Study Questions on a Minibinder for an SCP Domain-Containing Protein

The surface in question is mostly one helix of the target, flanked by a strand and several loops. It mixes exposed hydrophobic side chains with acidic and basic ones, so a binder needs both greasy and polar contacts to cover it. The target is the SCP domain-containing protein from a Flavobacteriaceae bacterium, and the binder is a minibinder of 81 residues. Everything here, structures and outcomes alike, was computed by a model; nobody has measured binding.

Target sequence: MKKGIHLLAILTFLLSFSCSPPSLEEELDFFGLEQTANEQNSAQEIGPLATEVFSLINSYRSDLNLADLKWSDLAYGLALNHNEHMVETESLNHDNFNWRKSKISLQENASDVAENISRHFVDSQEVLEAWLMNQIHRQHIEGDFNNSAVAVSTDGKGQYYLTQIYFKK

Starting binder sequence: MKENLSSDKRLKLIKRDYRKMLKAMEEADGGNPEAYEEVRRLMRRALRRFNDDELSEFNTYLAEELKKRGREELFERFFGI

Co-folded model of the target and the binder:
Amino acid sequence: MKKGIHLLAILTFLLSFSCSPPSLEEELDFFGLEQTANEQNSAQEIGPLATEVFSLINSYRSDLNLADLKWSDLAYGLALNHNEHMVETESLNHDNFNWRKSKISLQENASDVAENISRHFVDSQEVLEAWLMNQIHRQHIEGDFNNSAVAVSTDGKGQYYLTQIYFKK
Amino acid sequence: MKENLSSDKRLKLIKRDYRKMLKAMEEADGGNPEAYEEVRRLMRRALRRFNDDELSEFNTYLAEELKKRGREELFERFFGI
């Protein structure tokens, strides 16, 4: 019984873990398809507001002599996906952040990843002001990052959800 | 750009301003658009007036008082988390 049964149990356990995630190409296709599908009939991204927040953050960073954040399409797709999750759950949360972080770390060779979230705002300046009131959010805005993206989504009921993802590569 | 005042003066300002914020938040939640703009003015004032540690104290006093009133949801509603 002994070592043979013990070894078989270990191999079974390892095989169970090795087949869980989809391939990188399947993940990229999934995000591409999701983005296309979400443009059809659901409450959609609010592009002008996302652009305003992104610009305000870079202006704030420039005033502090921090590096400009470059736009990342990968971070944008992940932020948009998370907004849809928050709309569906009707809550602010960081669910699946470790997965978003792992995705960015792998695909961008990033050394650090952070995110800020918000809802219940009416304009871009309000988002910046509210985030600066909180030490954790402010530390992300002022952090040693060089890439970012902002996504803004609506629940169709007059509420906005926003995710900004930052990373260093 | 933030003013440096004595420790007692700083604490009095924090307490005065968080109480104003609390009142404005409750009135804005009741549908008063002028109170909503007051919440935003008070945020901008706090950012000008207080350093990082003082902002943390301001937020702590505000959050604790909202919890005592059973209104924790107002903090997320106006600060976005």
């Amino acid at each position: 019984m002994k070592k043979g049964i013990h070894l078989l149990a270990i191999l079974t356990f390892l095989l169970s873990f090795s087949c869980s995630p989809p391939s990188l190409e399947e993940e990229l296709d999934f995000f591409g398809l999701e983005q296309t599908a979400n443009e059809q009939n659901s409450a959609q991204e609010i592009g002008p507001l996302a652009t305003e927040v992104f610009s305000l953050i870079n202006s704030y960073r420039s005033d502090l002599n921090l590096a400009d954040l470059k736009w990342s399409d990968l971070a944008y797709g992940l932020a948009l996906n998370h907004n849809e999750h928050m709309v569906e759950t009707e809550s602010l949360n960081h669910d699946n952040f470790n997965w978003r972080k792992s995705k960015i770390s792998l695909q961008e060779n990033a050394s650090d990843v952070a995110e800020n979230i918000s809802r219940h705002f009416v304009d871009s300046q309000e988002v910046l002001e509210a985030w600066l009131m909180n030490q954790i959010h402010r530390q992300h805005i002022e952090g040693d990052f060089n890439n970012s993206a902002v996504a803004v989504s609506t629940d169709g009921k007059g509420q906005y959800y926003l995710t900004q993802i930052y990373f260093k590569k | 750009m933030k003013e440096n005042l004595s420790s007692d003066k700083r604490l009095k300002l924090i307490k005065r301003d968080y109480r104003k914020m609390l009142k404005a938040m409750e009135e804005a939640d009741g549908g008063n658009p002028e109170a909503y703009e007051e919440v935003r003015r008070l945020m901008r004032r706090a950012l000008r007036r207080f350093n990082d540690d003082e902002l943390s104290e301001f937020n702590t006093y505000l959050a604790e008082e909202l919890k005592k009133r059973g209104r924790e949801e107002l903090f997320e509603r106006f600060f976005g988390i």

On the target, the helix runs through E126, E129, A130, L132 and M133, with H137 and R138 further along. The strand contributes I117 and R119, and the loops contribute L92, H94, H120 and V122. In the starting design, binder helix 2 lies over the acidic part of the target helix, helix 3 sits near M133, and helix 4 with the C-terminal loop reaches the strand and loops. Each trial below changes the working design, meaning the best design so far, and a mutation is kept only if the trial improves on it.

1. Would L47G together with R77F make the binder better? Probably not; it looks far worse, and the starting design remains the working design. L47, on binder helix 2, packs against L132 and M133 of the target, while R77, on helix 4, lies against H120. With both mutations the model no longer places the binder reliably, so the new contacts can't be read. Glycine has no side chain to fill the place of L47, which may be part of the reason, but the trial can't separate the two mutations.

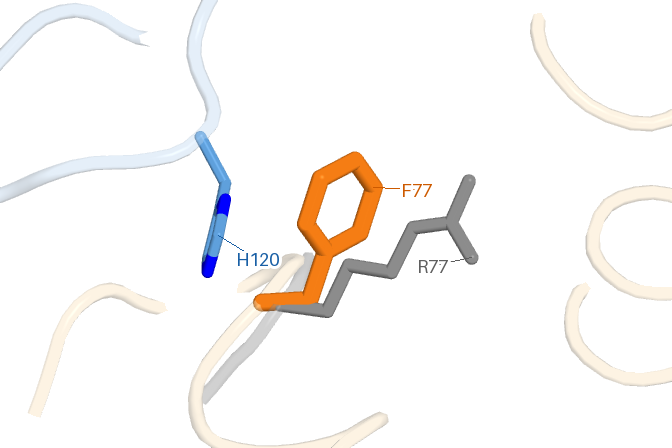
Close-up of R77F near the target's H120, with the old side chain gray, the new one orange and the target residue blue, the variant being laid onto the earlier design's pose. Dashes in these pictures mark polar contacts in a single prediction; the text goes by what most predictions agree on, which may be fewer bonds.

2. Would you expect L47F with F79Y to loosen this binder's hold on the target? Yes, it is predicted to loosen, and the working design stays as it was. L47 packs on L132 and M133 of the target; F47 keeps L132 but trades M133 for R138. On helix 4, Y79 still packs on M133, as F79 did. The larger, flat ring at position 47 perhaps fits the M133 side less well than leucine, though the added hydroxyl at position 79 can't be ruled out as a cause.

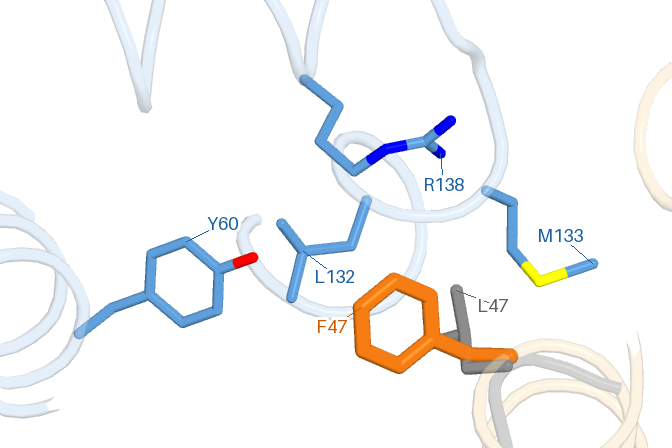
Close-up of L47F with the target's Y60, L132, M133 and R138, the old binder being laid onto the new pose.

3. Evaluate how Y36H and I81K affect this binder compared with the working design. Together they probably outperform it, and both are carried forward. On helix 2, Y36 makes a hydrogen bond to E126 of the target; H36 keeps that bond and also packs on E126 and V122. In the C-terminal loop, I81 packs on L92, I117 and H137. K81 still packs on L92 and I117, and its side chain adds a hydrogen bond to the backbone of L92, while its own backbone bonds to H94, I117 and H137. A salt bridge between the binder's E76 and the target's R119 is lost. A plausible reading is that lysine suits this edge because it pairs a greasy chain with a polar end, but the share of each mutation is unknown.

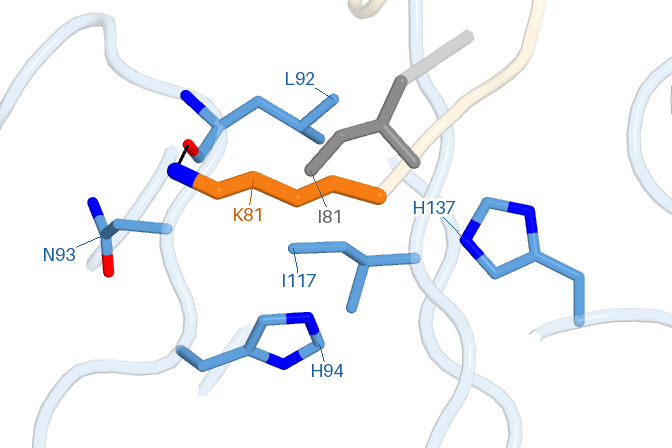
Close-up of I81K with the target's L92, N93, H94, I117 and H137.

4. Would L55Y and G80A make the binder better? Probably not; it looks far worse, and neither mutation is kept. L55, on helix 3, packs on M133 of the target. G80, in the C-terminal loop, only skims L92, I117, S118, W131 and H137. Once both are changed, the predicted placement becomes unreliable. Glycine has no side chain, so even alanine's small methyl group may crowd a spot this close to the target, but the tyrosine could equally be at fault.

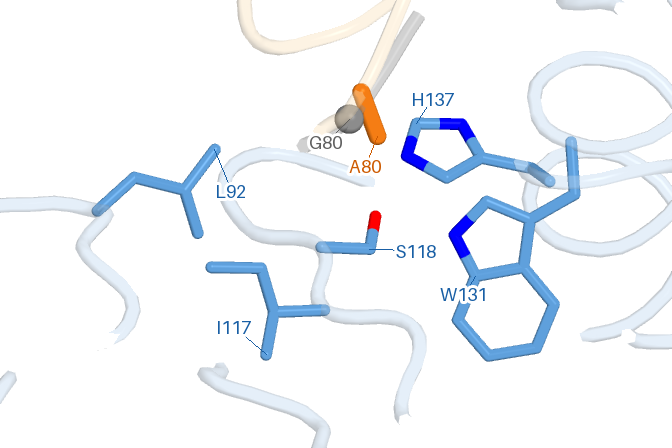
Close-up of G80A with the target's L92, I117, S118, W131 and H137.

5. Would you expect P33K, R40I and R77N to loosen this binder's hold on the target? No, the three together are predicted to tighten it, and all are carried forward. P33, on helix 2, has no lasting contact with the target, and neither does K33. R40, on the same helix, forms salt bridges with D123 and E129 and packs on E126; I40 keeps only the packing on E126. On helix 4, R77 packs on H120, whereas N77 makes a hydrogen bond to R119. Losing two salt bridges without a penalty is surprising, and the contacts alone don't explain it. The new polar bond from N77 may help.

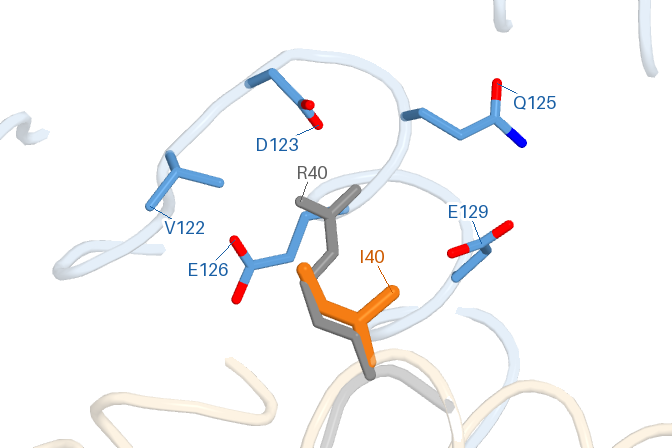
Close-up of R40I with the target's V122, D123, Q125, E126 and E129.

6. Evaluate how R44E, D52E and F58W affect this binder compared with the working design. They probably underperform it by a wide margin, and the working design is unchanged. R44, on helix 2, forms a salt bridge with E129 of the target; E44 sets a negative charge beside that same negative residue. On helix 3, D52 lies at the edge of the interface near Q135, and E52 packs on it. W58 still packs on M133, as F58 did. Repulsion between E44 and E129 is the likeliest cause, although the other two mutations may contribute.

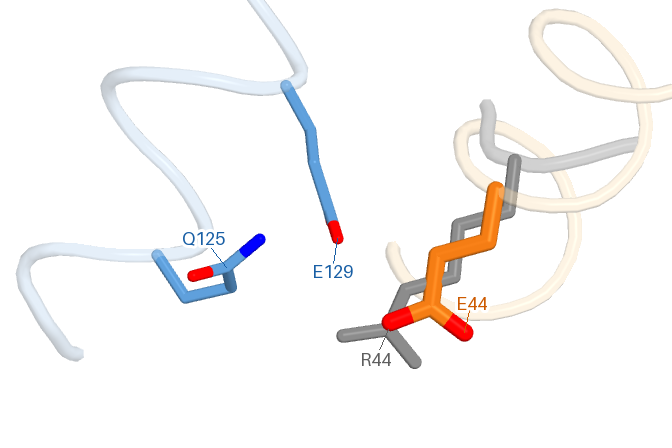
Close-up of R44E with the target's Q125 and E129.

7. Would D52Q, N59V and F79V make the binder better? Probably not; it looks far worse, and none is kept. On helix 3, the side chain of N59 makes a hydrogen bond to the backbone of M133 in the target, while V59 can only pack there. On helix 4, F79 packs on M133; V79 loses that packing, though its backbone bonds to H137. Q52 makes only slight contact with R138, much as D52 does with Q135. Elsewhere, H36 loses its contacts with V122 and E126, while I40 gains F121. Valine can't form a side-chain hydrogen bond and is smaller than phenylalanine, so both changes plausibly weaken the grip around M133.

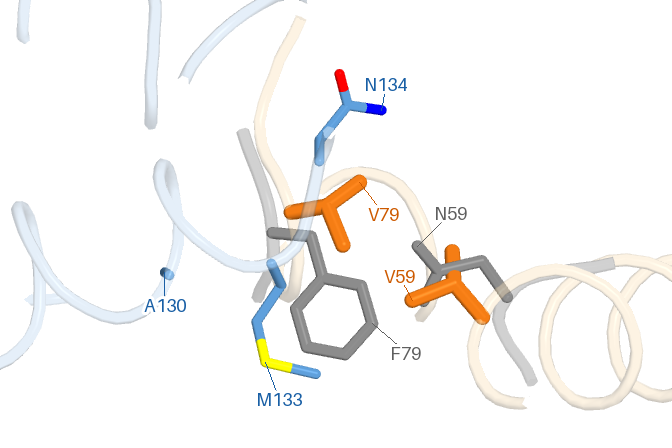
Close-up of F79V and N59V with the target's A130, M133 and N134.

8. Would you expect I40R, N77R and K81Y to loosen this binder's hold on the target? Yes, it is predicted to loosen greatly, and the working design stands. R40 regains salt bridges with D123 and E129 of the target, and the binder's E76 regains one with R119. Against that, R77 packs on H120 instead of bonding to R119. Y81 keeps its packing on L92 and backbone bonds to I117 and H137, but loses the side-chain bond to the backbone of L92 and the contact with H94. Extra salt bridges evidently don't rescue this combination; tyrosine's failure to replace lysine's bond at L92 may be one reason.

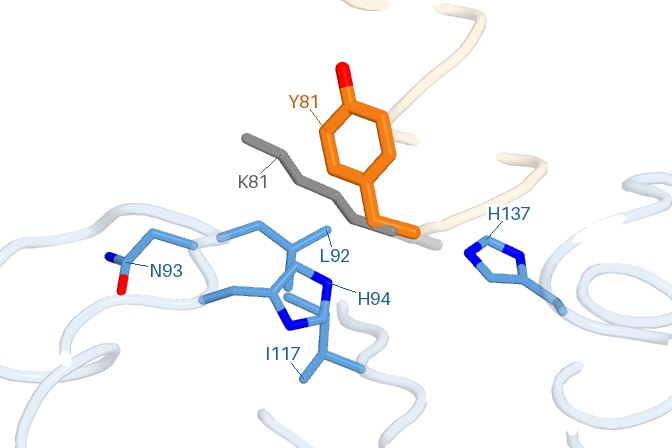
Close-up of K81Y with the target's L92, N93, H94, I117 and H137.

9. Evaluate how N77R and K81I affect this binder compared with the working design. They probably underperform it by far, so N77 and K81 remain. R77 both packs on and hydrogen-bonds to H120 of the target, but the bond from N77 to R119 is gone. I81 packs on L92, N93, H94 and I117, yet has no side-chain bond to the backbone of L92. H36 also loses its packing on V122 and E126. Isoleucine has no polar group to replace lysine's, which may matter here, but the two mutations aren't separated.

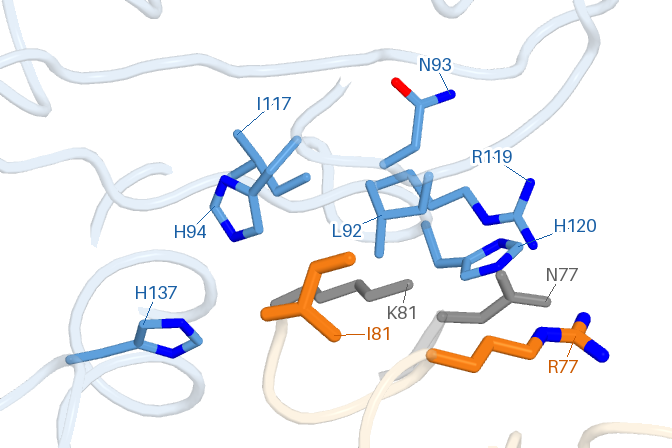
Close-up of K81I and N77R with the target's L92, N93, H94, I117, R119, H120 and H137.

10. Would M43R and K67A make the binder better? Probably not; it looks about the same, so the working design isn't replaced. M43, on helix 2, packs on A130 and M133 of the target. R43 keeps both contacts and adds packing and a salt bridge with E126. K67, on helix 3, has no lasting contact with the target, nor does A67. The opposite charges of R43 and E126 should attract, yet the contacts don't show why this brings no predicted gain.

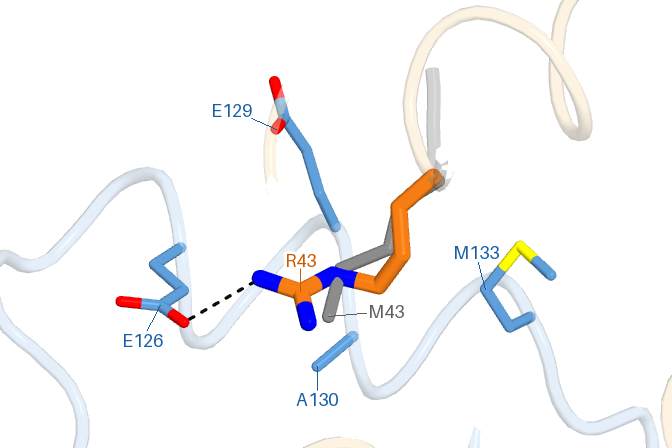
Close-up of M43R with the target's E126, E129, A130 and M133.

11. Would you expect H36Y, M43Y and E76V to loosen this binder's hold on the target? Yes, it is predicted to loosen severely, and all three are dropped. H36 packs on V122 and E126 of the target and hydrogen-bonds to E126, M43 packs on A130 and M133, and E76, on helix 4, grazes L92. With the mutations in place, the model has no dependable position for the binder. Tyrosine is bulkier and more rigid than methionine, so Y43 may not fit against A130 and M133, but that is only one of three candidates.

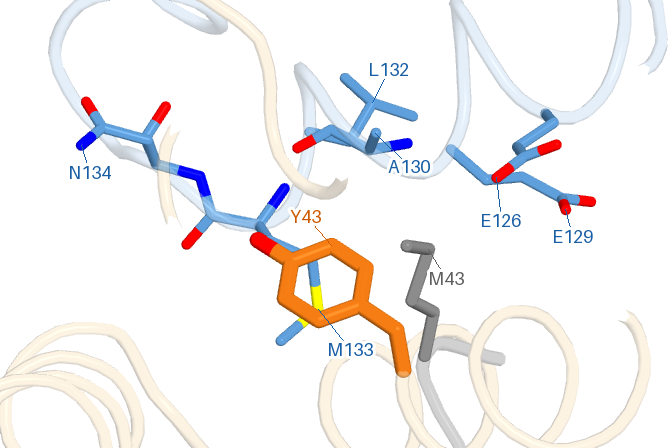
Close-up of M43Y with the target's E126, E129, A130, L132, M133 and N134, the variant being laid onto the earlier design's pose.

12. Evaluate how R44V and D52N affect this binder compared with the working design. They probably underperform it by a large margin, and the working design carries on. R44 packs on E129 of the target and forms a salt bridge with it; V44 scarcely meets it. N52 makes slight contact with R138, where D52 made slight contact with Q135. The whole binder also shifts, and H36 loses its contacts with V122 and E126. Valine carries no charge to pair with E129, which is a reasonable explanation, since D52 contributes little to begin with.

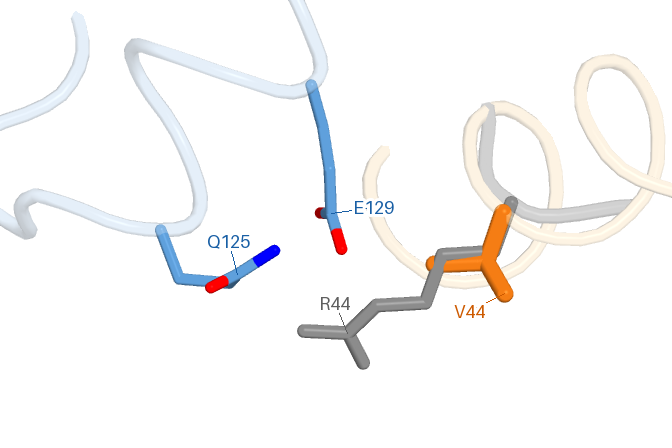
Close-up of R44V with the target's Q125 and E129.

13. Would D52E, L55S and F79R make the binder better? Probably not; it looks far worse, and nothing is carried forward. L55, on helix 3, and F79, on helix 4, both pack on M133 of the target, while D52 lies near Q135. After the changes, the predicted arrangement can't be trusted. Serine is small and polar and arginine is charged, so the hydrophobic cover over M133 is probably weakened from two sides at once.

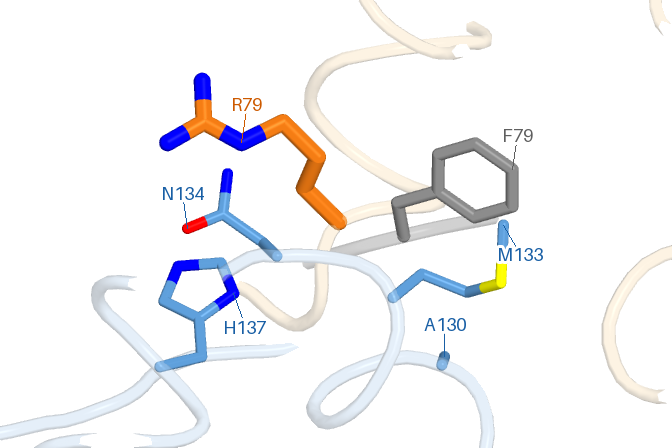
Close-up of F79R with the target's A130, M133, N134 and H137, the variant being laid onto the earlier design's pose.

14. Would you expect M43Q, E76K and G80K to loosen this binder's hold on the target? Yes, it is predicted to loosen badly, and the working design is retained. M43 packs on A130 and M133 of the target, E76 lies close to L92, and G80 runs near L92, I117, S118, W131 and H137. The mutated binder has no clear predicted placement. A long lysine in place of glycine at position 80 may crowd the target, though the trial doesn't isolate it.

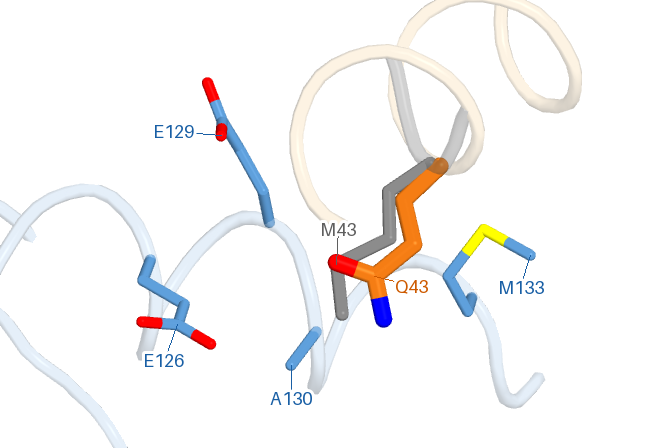
Close-up of M43Q with the target's E126, E129, A130 and M133, the variant being laid onto the earlier design's pose.

15. Evaluate how L55Y, F78W and F79P affect this binder compared with the working design. They probably underperform it very clearly, and none is kept. L55 and F79 pack on M133 of the target, and F78, on helix 4, brushes E126 and A130. The model can't settle on a position for the changed binder. Proline tends to disrupt helices and also removes the aromatic ring of F79, so it is a strong suspect, but not a proven one.

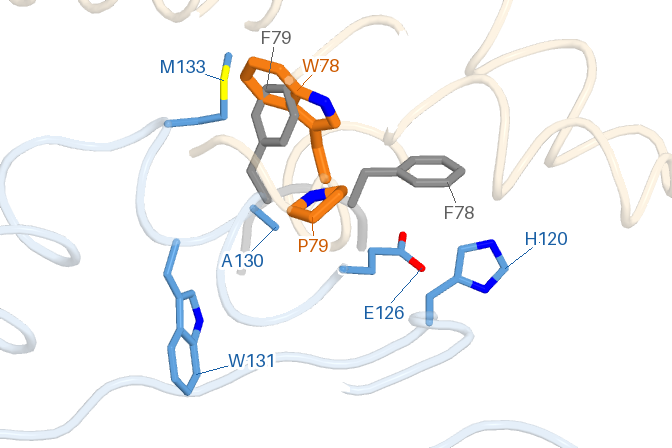
Close-up of F79P and F78W with the target's H120, E126, A130, W131 and M133, the variant being laid onto the earlier design's pose.

16. Would L13I, M43R and L55R make the binder better? Probably, yes, and all three join the working design. L13, on helix 1, has no lasting contact with the target, and I13 has none either. R43 packs on E126, A130 and M133 of the target and forms a salt bridge with E126, which M43 can't do. R55 still packs on M133, as L55 did, but lies near the like-charged R138. K81 loses its backbone bond to H94. The attraction between R43 and E126 may help, but the same mutation brought no gain in trial 10, so the improvement can't be credited to it alone.

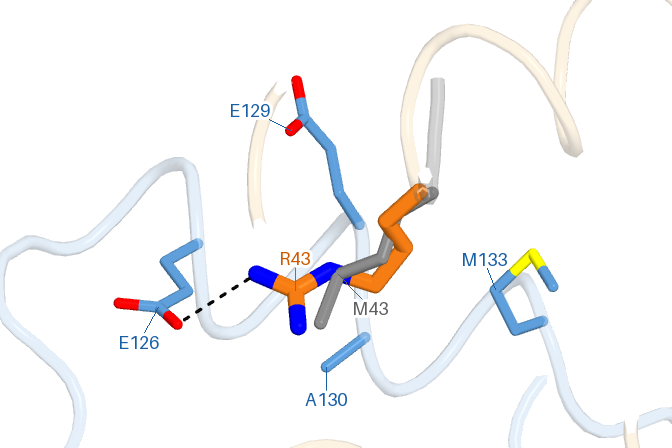
Close-up of M43R, here made alongside L13I and L55R, with the target's E126, E129, A130 and M133.

17. Would you expect R43D, E73D and N77Q to loosen this binder's hold on the target? Yes, it is predicted to loosen drastically, and the working design is left as it was. R43 forms a salt bridge with E126 of the target and packs on A130 and M133. On helix 4, E73 comes close to R119, and N77 hydrogen-bonds to it. With these mutations the binder's predicted position is no longer dependable. D43 would bring a negative charge toward the acidic E126, a likely source of trouble, though the other two mutations may share the blame.

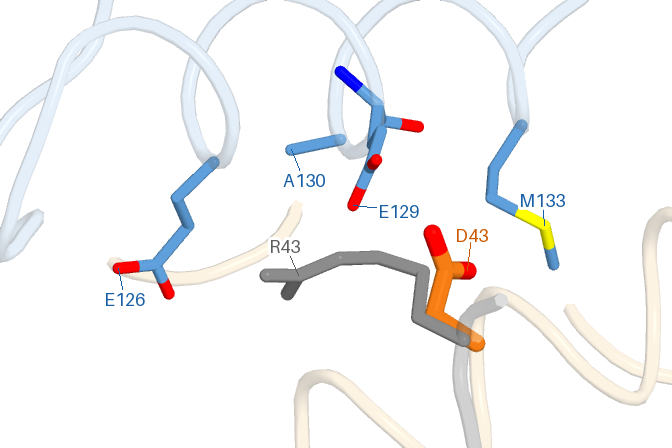
Close-up of R43D with the target's E126, E129, A130 and M133, the variant being laid onto the earlier design's pose.

The best design overall is the one from trial 16. It carries L13I, P33K, Y36H, R40I, M43R, L55R, R77N and I81K, and it is predicted to be far better than the start.

Final binder sequence: MKENLSSDKRLKIIKRDYRKMLKAMEEADGGNKEAHEEVIRLRRRALRRFNDDERSEFNTYLAEELKKRGREELFENFFGK

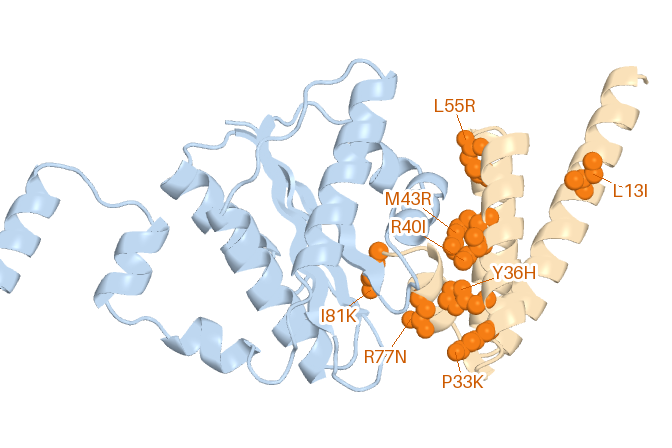
The whole final complex, with the target in pale blue, the binder in pale orange, and the side chains that differ from the start shown as orange spheres.

What does this target want from a binder? The predictions favor a hydrophobic cover over M133, made by A46, L47, F58 and F79 of the binder, with N59 holding the backbone of M133 through its side chain. Leucine looks best at position 47, since both glycine and phenylalanine appear in losing trials. Every replacement of F79 also appears in a losing trial, though always in company. Position 55 is less simple: arginine is accepted in a winning combination, while tyrosine and serine appear only in losing ones.

Over the acidic stretch of the target helix, the predictions favor positive charge at two places: R44 facing E129 and R43 facing E126. Acidic residues there are best avoided. More charge isn't always better, however, because I40 sits in the winning designs without the salt bridges that arginine makes. H36 adds packing and a hydrogen bond at E126.

At the far edge, the predictions favor K81, which combines packing on L92 and I117 with a bond to the backbone of L92, and N77, which bonds to R119. G80 is best left as glycine, since both larger replacements appear in failed combinations. Most of these trials changed several residues at once, so these are preferences to test one at a time, not settled rules.